The surface that the binder covers on this HTH cro/C1-type domain-containing protein lies toward the target's C-terminus, where helices and their adjoining loops present aliphatic and aromatic side chains, exposed backbone and several charged residues. The binder is a helical miniprotein of 89 residues.

Target sequence: MSNLSMRQARAEAGLSQQELADAVGVSRQTINAVERGDYNPTIRLCVAICKRLGRSLDELFWPE

Starting binder: EARELLDAIDRVGLEDDARFDLPQEVFARSARLTGDAEGARAFRRAVAAGRDDADPNSISAEARRELRRFLRRARRRLRRLARRERRRQ

Here is the predicted structure of the unmutated complex.
């Protein structure tokens, strides 16, 4: 399942996948895989992405 | 199922930052299987409260404490569930 909320939040922040990857310390391929739903990110990665994008874990990784 | 989640938590451990290398899926499944939705929410709230840190790779002390607390409880509960599965075999 693709993570449309993460992709949208990244676009709203004006970041490419590469720029987000650089900010959180992973490869662009990792960011793409997370957005495509092909990778189960660690808690560390989830928190870092949320902090960079100004979103909550609930908004991006635990939708209710 | 309990054994798999318990093993994943034990591989990472509860000490220092290593517990944050746990896959988010393991965290979510553990909360559901053990029924600890409140503990899971407490961690997520602590992360949100700490978002103002300048370093995006930094994790607040509160978030670290809540995750450790959650994982300690989850490990206890999963051990009980795993023992029940073993007894049935």
């Amino acid at each position: 399942m693709s993570n449309l909320s993460m992709r949208q939040a990244r676009a709203e922040a004006g970041l490419s996948q590469q720029e987000l990857a650089d900010a959180v310390g992973v490869s662009r391929q990792t960011i793409n895989a997370v957005e495509r739903g092909d990778y189960n990110p660690t808690i560390r990665l989830c928190v870092a992405i949320c902090k960079r994008l100004g979103r909550s874990l609930d908004e991006l990784f635990w939708p209710e | 199922e309990a054994r798999e989640l318990l093993d994943a938590i034990d591989r990472v451990g509860l000490e220092d930052d290593a517990r944050f290398d746990l896959p988010q899926e393991v965290f979510a499944r553990s909360a559901r299987l053990t029924g600890d939705a409140e503990g899971a929410r407490a961690f997520r709230r602590a992360v949100a409260a700490g978002r103002d840190d300048a370093d995006p790779n930094s994790i607040s002390a509160e978030a670290r404490r809540e995750l450790r607390r959650f994982l300690r409880r989850a490990r206890r509960r999963l051990r009980r569930l795993a023992r029940r599965e073993r007894r049935r075999q």

All structures, and the effects of all changes, are computed rather than measured. Each round alters the baseline, the best binder so far, and its changes are kept only if they improve on it.

Round 1 makes F27I + S58H. The binder's F27, in helix 3, rests against target I43 and W62, while loop residue S58 has a backbone hydrogen bond to target K51. The pair is predicted to be tolerated, with no gain, so the baseline stays. Both new residues keep those contacts, although binder L22 and L67 draw away from target I43. Isoleucine seems hydrophobic enough to stand in for the ring.

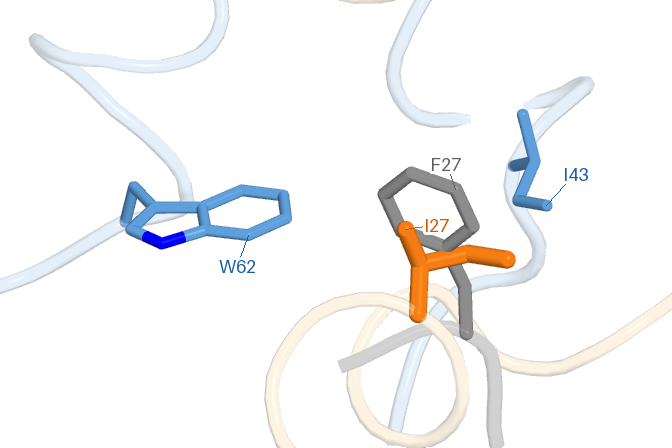
F27I beside target I43 and W62, with the old side chain gray, the new one orange and target residues blue. Each close-up shows one of several predicted models, with close polar atoms joined by dashes; a bond that most other predictions lack is treated as absent in the text.

Round 2 tries I9F + R44F. Binder I9, in helix 1, has no lasting target contact; binder R44, in helix 4, lies against target L57, D58 and W62 and forms a salt bridge with D58. Predicted affinity increases, and both changes enter the baseline. F44 keeps the same neighbors without the salt bridge, while binder Q24 and A31 reach target F61 and W62, respectively. A ring plausibly suits the leucine and tryptophan better than a charge does, though F9 may contribute indirectly.

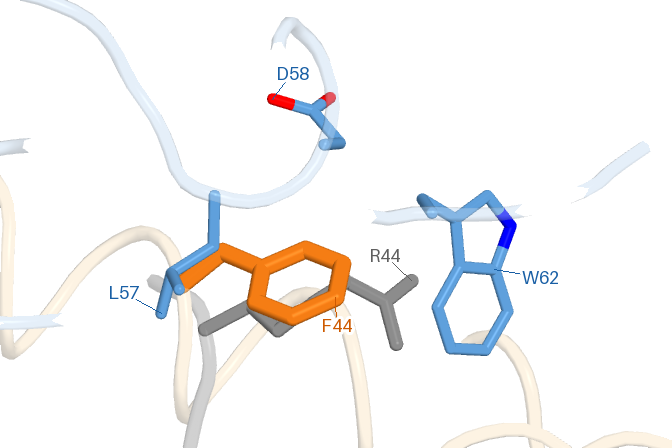
R44F with target L57, D58 and W62.

In round 3, F20Y + V47I alters a helix 2 ring that covers target I43 and R44, and a helix 4 valine that meets target V47 and L57. The combination is predicted to diminish binding. Both replacements retain their partners, so the contacts do not explain the loss.

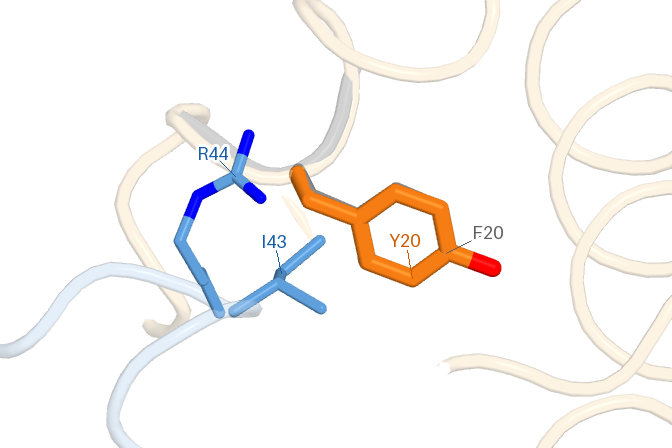
F20Y with target I43 and R44.

Round 4 introduces R19L + F27P. Binder R19, in helix 2, only grazes target I43, whereas F27 contacts both I43 and W62. Predicted affinity decreases. L19 remains marginal, and both P27 and binder A31 lose target W62, although binder R41 gains contact with it and a salt bridge to target D58. Proline lacks a backbone NH and may distort helix 3.

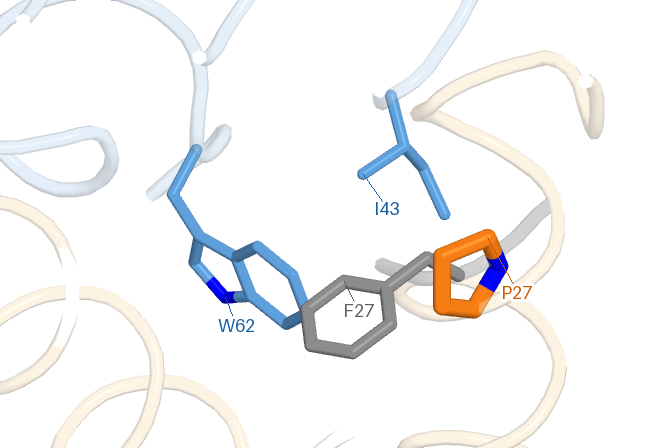
F27P near target I43 and W62.

Round 5 combines Q24M + R41H. In helix 3, binder Q24 lies against target C46 and F61 and hydrogen-bonds to the backbones of target P41 and F61; binder R41, in helix 4, has no consistent partner. The changes are predicted to stabilize the complex and are carried forward. M24 keeps the P41 bond and the C46 contact but gives up F61, and H41 brushes target W62. A nonpolar side chain may be easier to bury beside the cysteine, but neither change is tested alone.

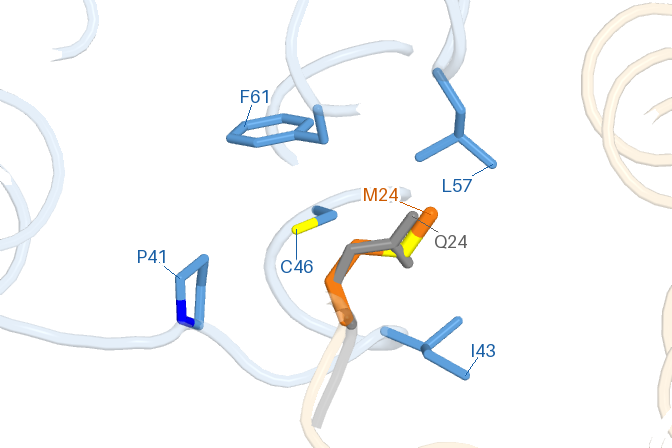
Q24M among target P41, I43, C46, L57 and F61.

Round 6 brings E25D + F43P. Binder E25, in helix 3, hydrogen-bonds to target N40, and binder F43, in helix 4, sits against target I43 and L57. The pair is predicted to be severely damaging. D25 still engages N40, but P43 has no stable contact, and neighboring F44 loses target D58 and W62. The likely cause is the proline, which both removes a large hydrophobic group and can disrupt the helix.

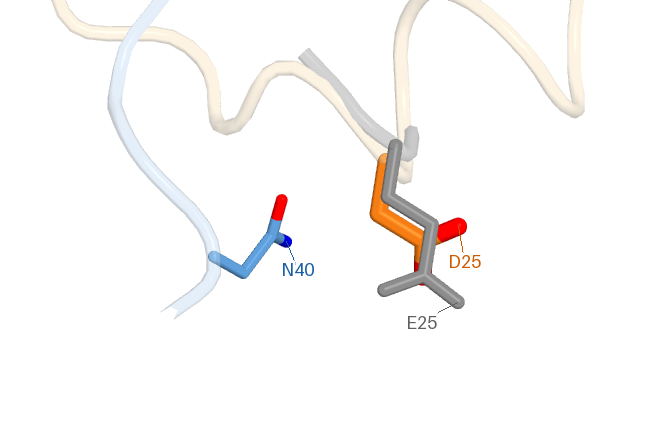
E25D next to target N40.

The changes in round 7 are F44H + D53I. Binder F44 spans target L57, D58 and W62, while loop residue D53 scarcely reaches target K51. Predicted affinity falls. H44 keeps the ring's partners and adds a hydrogen bond to D58, and I53 stays peripheral. As in round 2, nonpolar surface at binder position 44 appears to be worth more than a polar link to the aspartate.

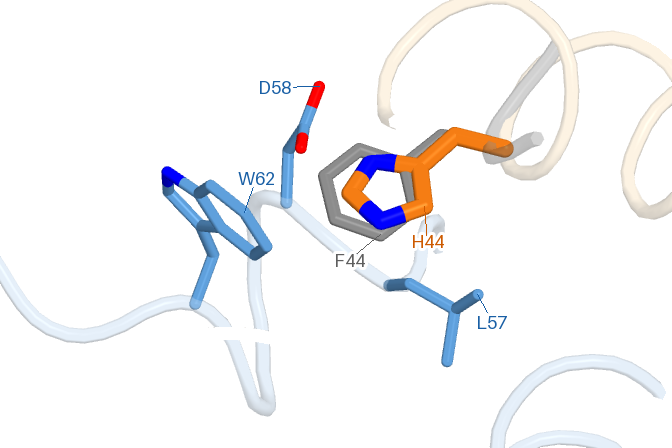
F44H with target L57, D58 and W62.

Round 8, A28M + A31L, enlarges helix 3 alanines that both touch target W62, with A28 also meeting target P63. This is predicted to destabilize the complex. The larger residues hold those contacts, but binder F27 and A40 lose W62. Added bulk probably props the binder away from the tryptophan.

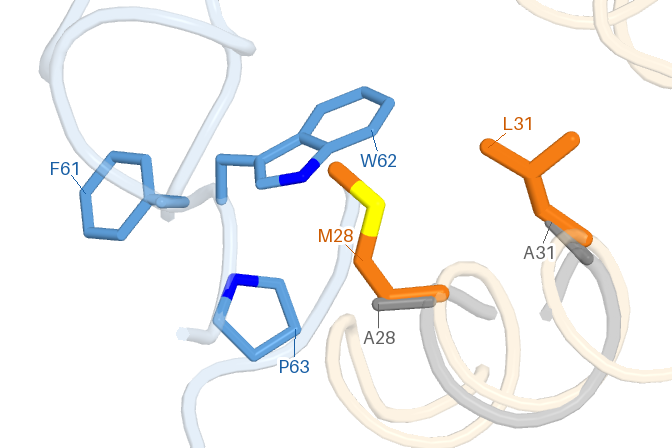
A28M + A31L beside target F61, W62 and P63.

Round 9 tests L22F + G50A. Binder loop residue L22 meets target I43 through its side chain and a backbone hydrogen bond; G50, in helix 4, skims target K51. The changes are predicted to diminish binding. F22 and A50 keep these relationships, but binder R51 leaves K51, and a salt bridge that binder D17 makes to target R44 in the baseline disappears. Either larger residue could be nudging the binder out of position.

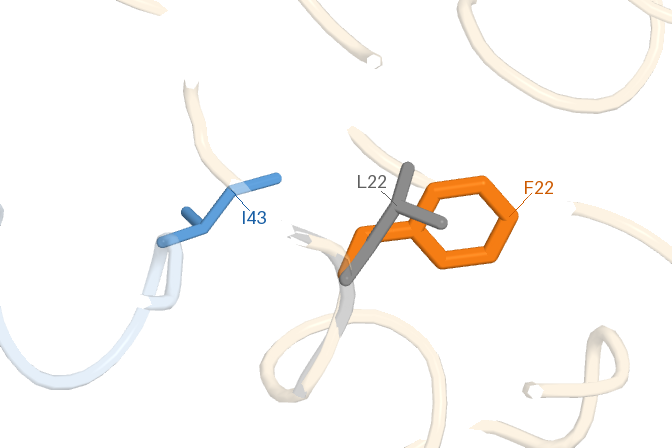
L22F against target I43.

Round 10 makes F43M + P56K. Binder F43 bridges target I43 and L57, and loop residue P56 lightly touches target A48 and K51. Predicted affinity decreases. M43 retains only L57, K56 grazes only K51, and binder D55 loses its backbone hydrogen bond to that target lysine. Methionine may fill the ring's space poorly, and removing proline may loosen the loop.

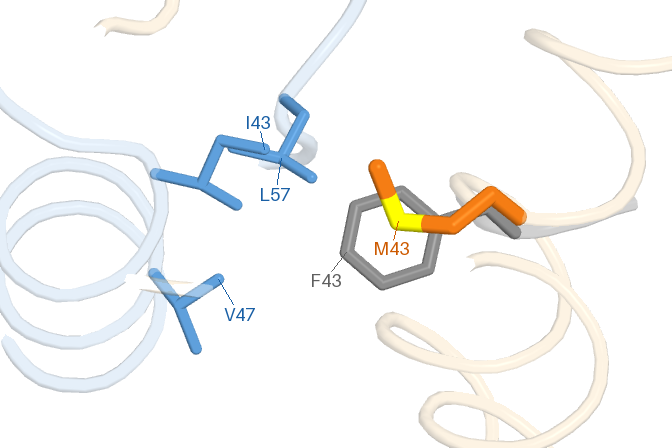
F43M with target I43, V47 and L57.

Round 11 pairs F20L + A40L. Binder F20 lies over target I43 and R44 and bonds to their backbone, while A40, in helix 4, touches target W62. The pair is predicted to be damaging. L20 keeps the backbone bonds but no longer nestles against I43. L40 contacts W62, while binder F27, A28 and A31 all lose it, suggesting that the leucine crowds out helix 3.

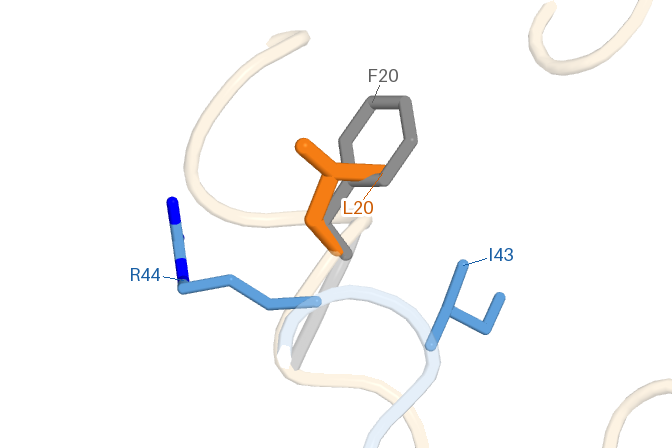
F20L near target I43 and R44.

In round 12, F43M + F44K replaces adjacent binder rings, the first on target I43 and L57, the second on target L57, D58 and W62. The result is a decrease in predicted affinity. K44 keeps its predecessor's neighbors and forms a salt bridge with D58, but M43 makes only glancing contact. The charge pair evidently does not make up for the lost aromatic packing.

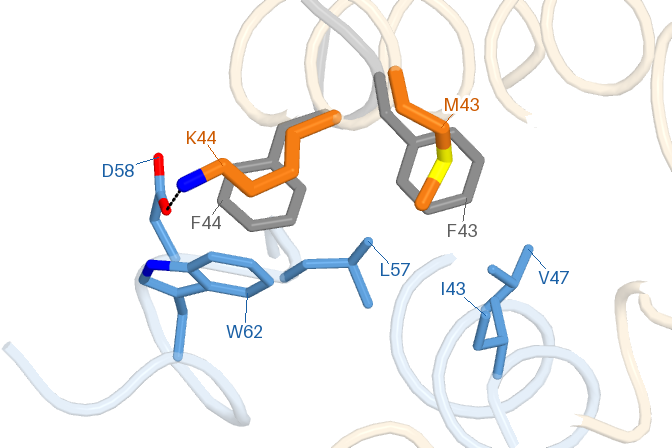
F43M + F44K among target I43, V47, L57, D58 and W62.

Round 13 tries L22F + R65S, revisiting the binder leucine on target I43 together with a helix 5 arginine that has no regular target contact. The changes are predicted to destabilize the complex. F22 preserves the I43 interactions, S65 stays clear of the target, and binder D17 again loses its salt bridge. Since round 9 shares L22F, the bulkier ring is the probable cause.

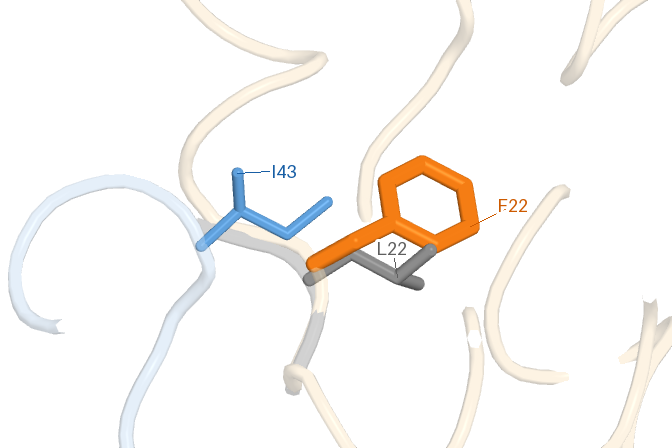
L22F beside target I43.

Round 14 removes negative charges with D17P + D55N. Binder D17, in helix 2, holds target R44 by a backbone hydrogen bond and the salt bridge; loop residue D55 has a backbone bond to target K51. Predicted affinity is essentially unchanged, and the baseline stands. P17 keeps the backbone bond, while N55 only brushes K51. The salt bridge thus looks dispensable, and its loss is unlikely to explain earlier setbacks on its own.

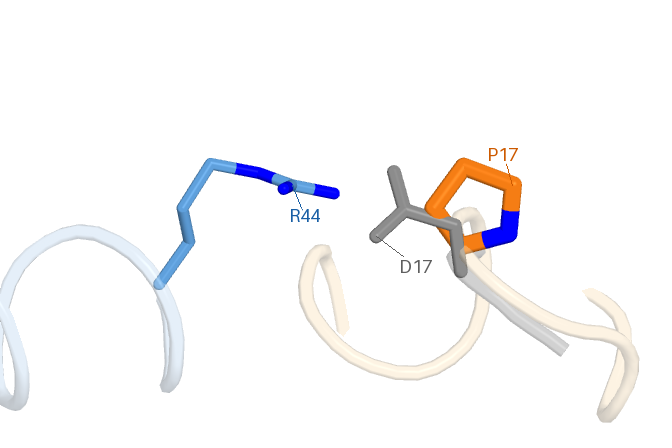
D17P next to target R44.

Round 15 introduces L22K + F27H. Both original binder residues lean on target I43, and F27 also meets target W62. Predicted affinity decreases sharply. The binder can no longer be placed reliably on the target, so no new contacts can be described. One plausible reason is the cost of stripping water from charged and polar groups beside the isoleucine.

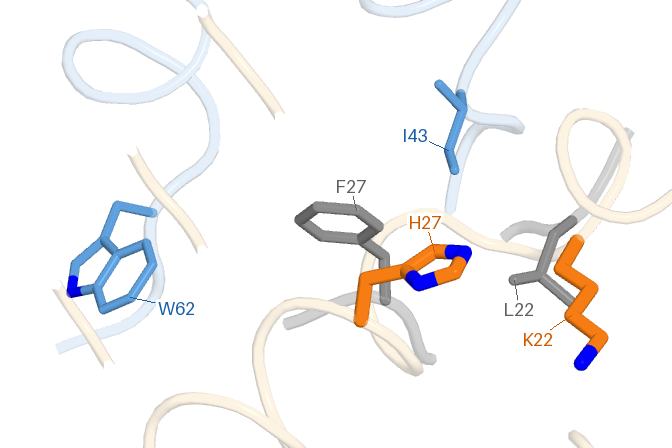
L22K + F27H with target I43 and W62.

Round 16, F43E + F44I, changes the helix 4 rings that together cover target I43, L57, D58 and W62. It is predicted to diminish binding greatly. E43 makes no persistent contact, I44 reaches only L57, and binder A40 and V47 lose target W62 and L57, respectively. A carboxylate is probably ill suited to this nonpolar patch, and isoleucine seems too short to span the ring's partners.

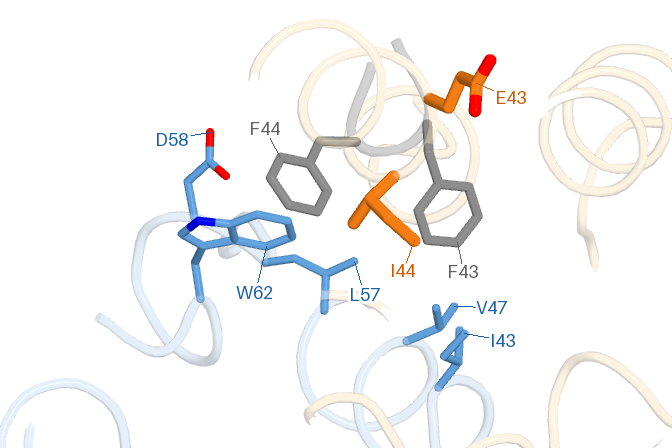
F43E + F44I among target I43, V47, L57, D58 and W62.

Round 17 applies D17W + A40M to the binder aspartate paired with target R44 and the alanine touching target W62. The combination is predicted to be damaging. W17 keeps only the backbone bond, and M40 fails to settle on the target. Because round 14 loses the same salt bridge harmlessly, suspicion falls on methionine's size, though the new tryptophan may also cost something.

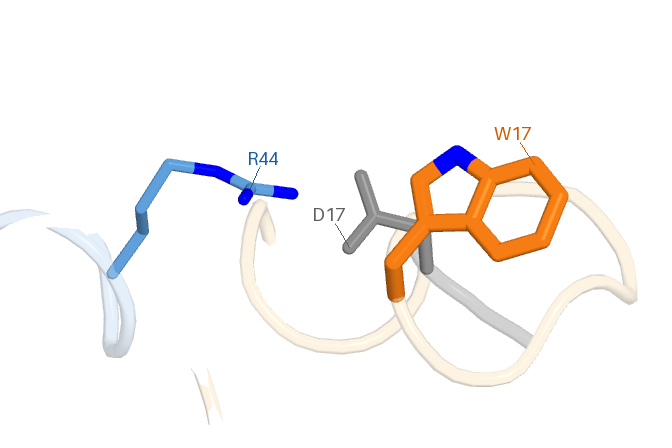
D17W beside target R44.

Round 18 makes D21N + I59Q. Binder D21, in helix 2, forms a salt bridge with target R44, which loop residue I59 just reaches. The changes are predicted to be tolerated but bring no advantage and are not kept. N21 hydrogen-bonds to R44, and Q59 grazes target R44 and V47. A neutral acceptor appears sufficient here.

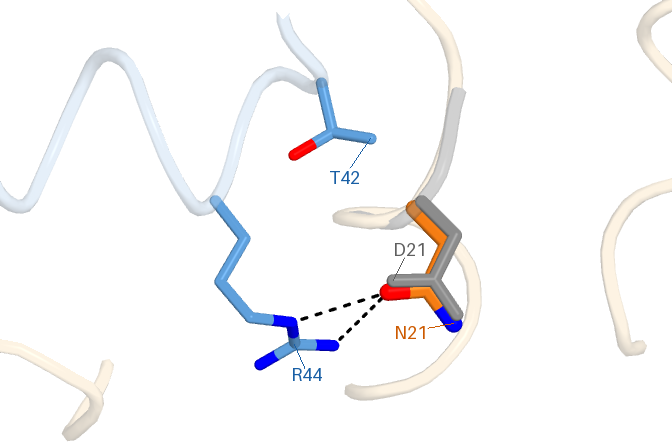
D21N with target T42 and R44.

Round 19 tests R19P + M24F. Binder R19 is at the fringe of target I43, while M24 touches target C46 and bonds to the backbone of target P41. The pair is predicted to boost binding and joins the baseline. F24 keeps those interactions and extends to target I43, F61 and W62, although binder L22 loses its packing against I43 and D17 its salt bridge. The ring probably fills this hydrophobic space more completely. P19 remains marginal but could help by stiffening the backbone.

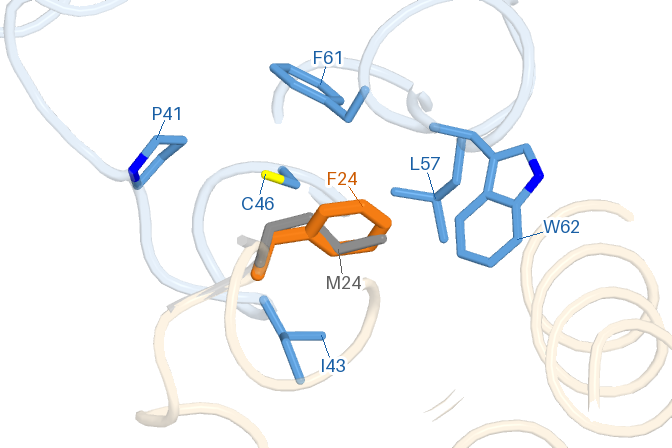
M24F among target P41, I43, C46, L57, F61 and W62.

This design is the best overall. It carries I9F + R19P + Q24F + R41H + R44F relative to the start, its predicted affinity is far higher, and its interface is modelled with confidence.

Final binder: EARELLDAFDRVGLEDDAPFDLPFEVFARSARLTGDAEGAHAFFRAVAAGRDDADPNSISAEARRELRRFLRRARRRLRRLARRERRRQ

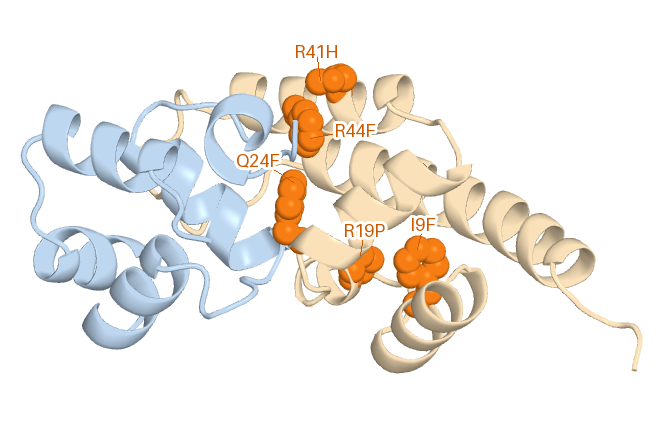
The final complex, with the target pale blue, the binder pale orange and side chains that differ from the start as orange spheres.

The predictions favor a binder that covers target I43, C46, L57, F61 and W62 with nonpolar side chains. Phenylalanine is preferred at binder positions 20, 24, 43 and 44, leucine at 22, and phenylalanine or isoleucine at 27. Alanines at binder positions 28, 31 and 40 appear to let helices 3 and 4 close around target W62. Since changes come in pairs, these individual preferences remain inferences.

Around this core, the favored designs keep backbone hydrogen bonds from binder positions 20, 22 and 24 to target P41, I43 and R44, along with polar contacts to target R44 and K51, where individual salt bridges seem to matter little. The predictions argue against charged or polar side chains in the core, extra bulk at the alanines or at position 22, proline at helical positions 27 and 43, and trading the ring at binder position 44 for a polar bond to target D58.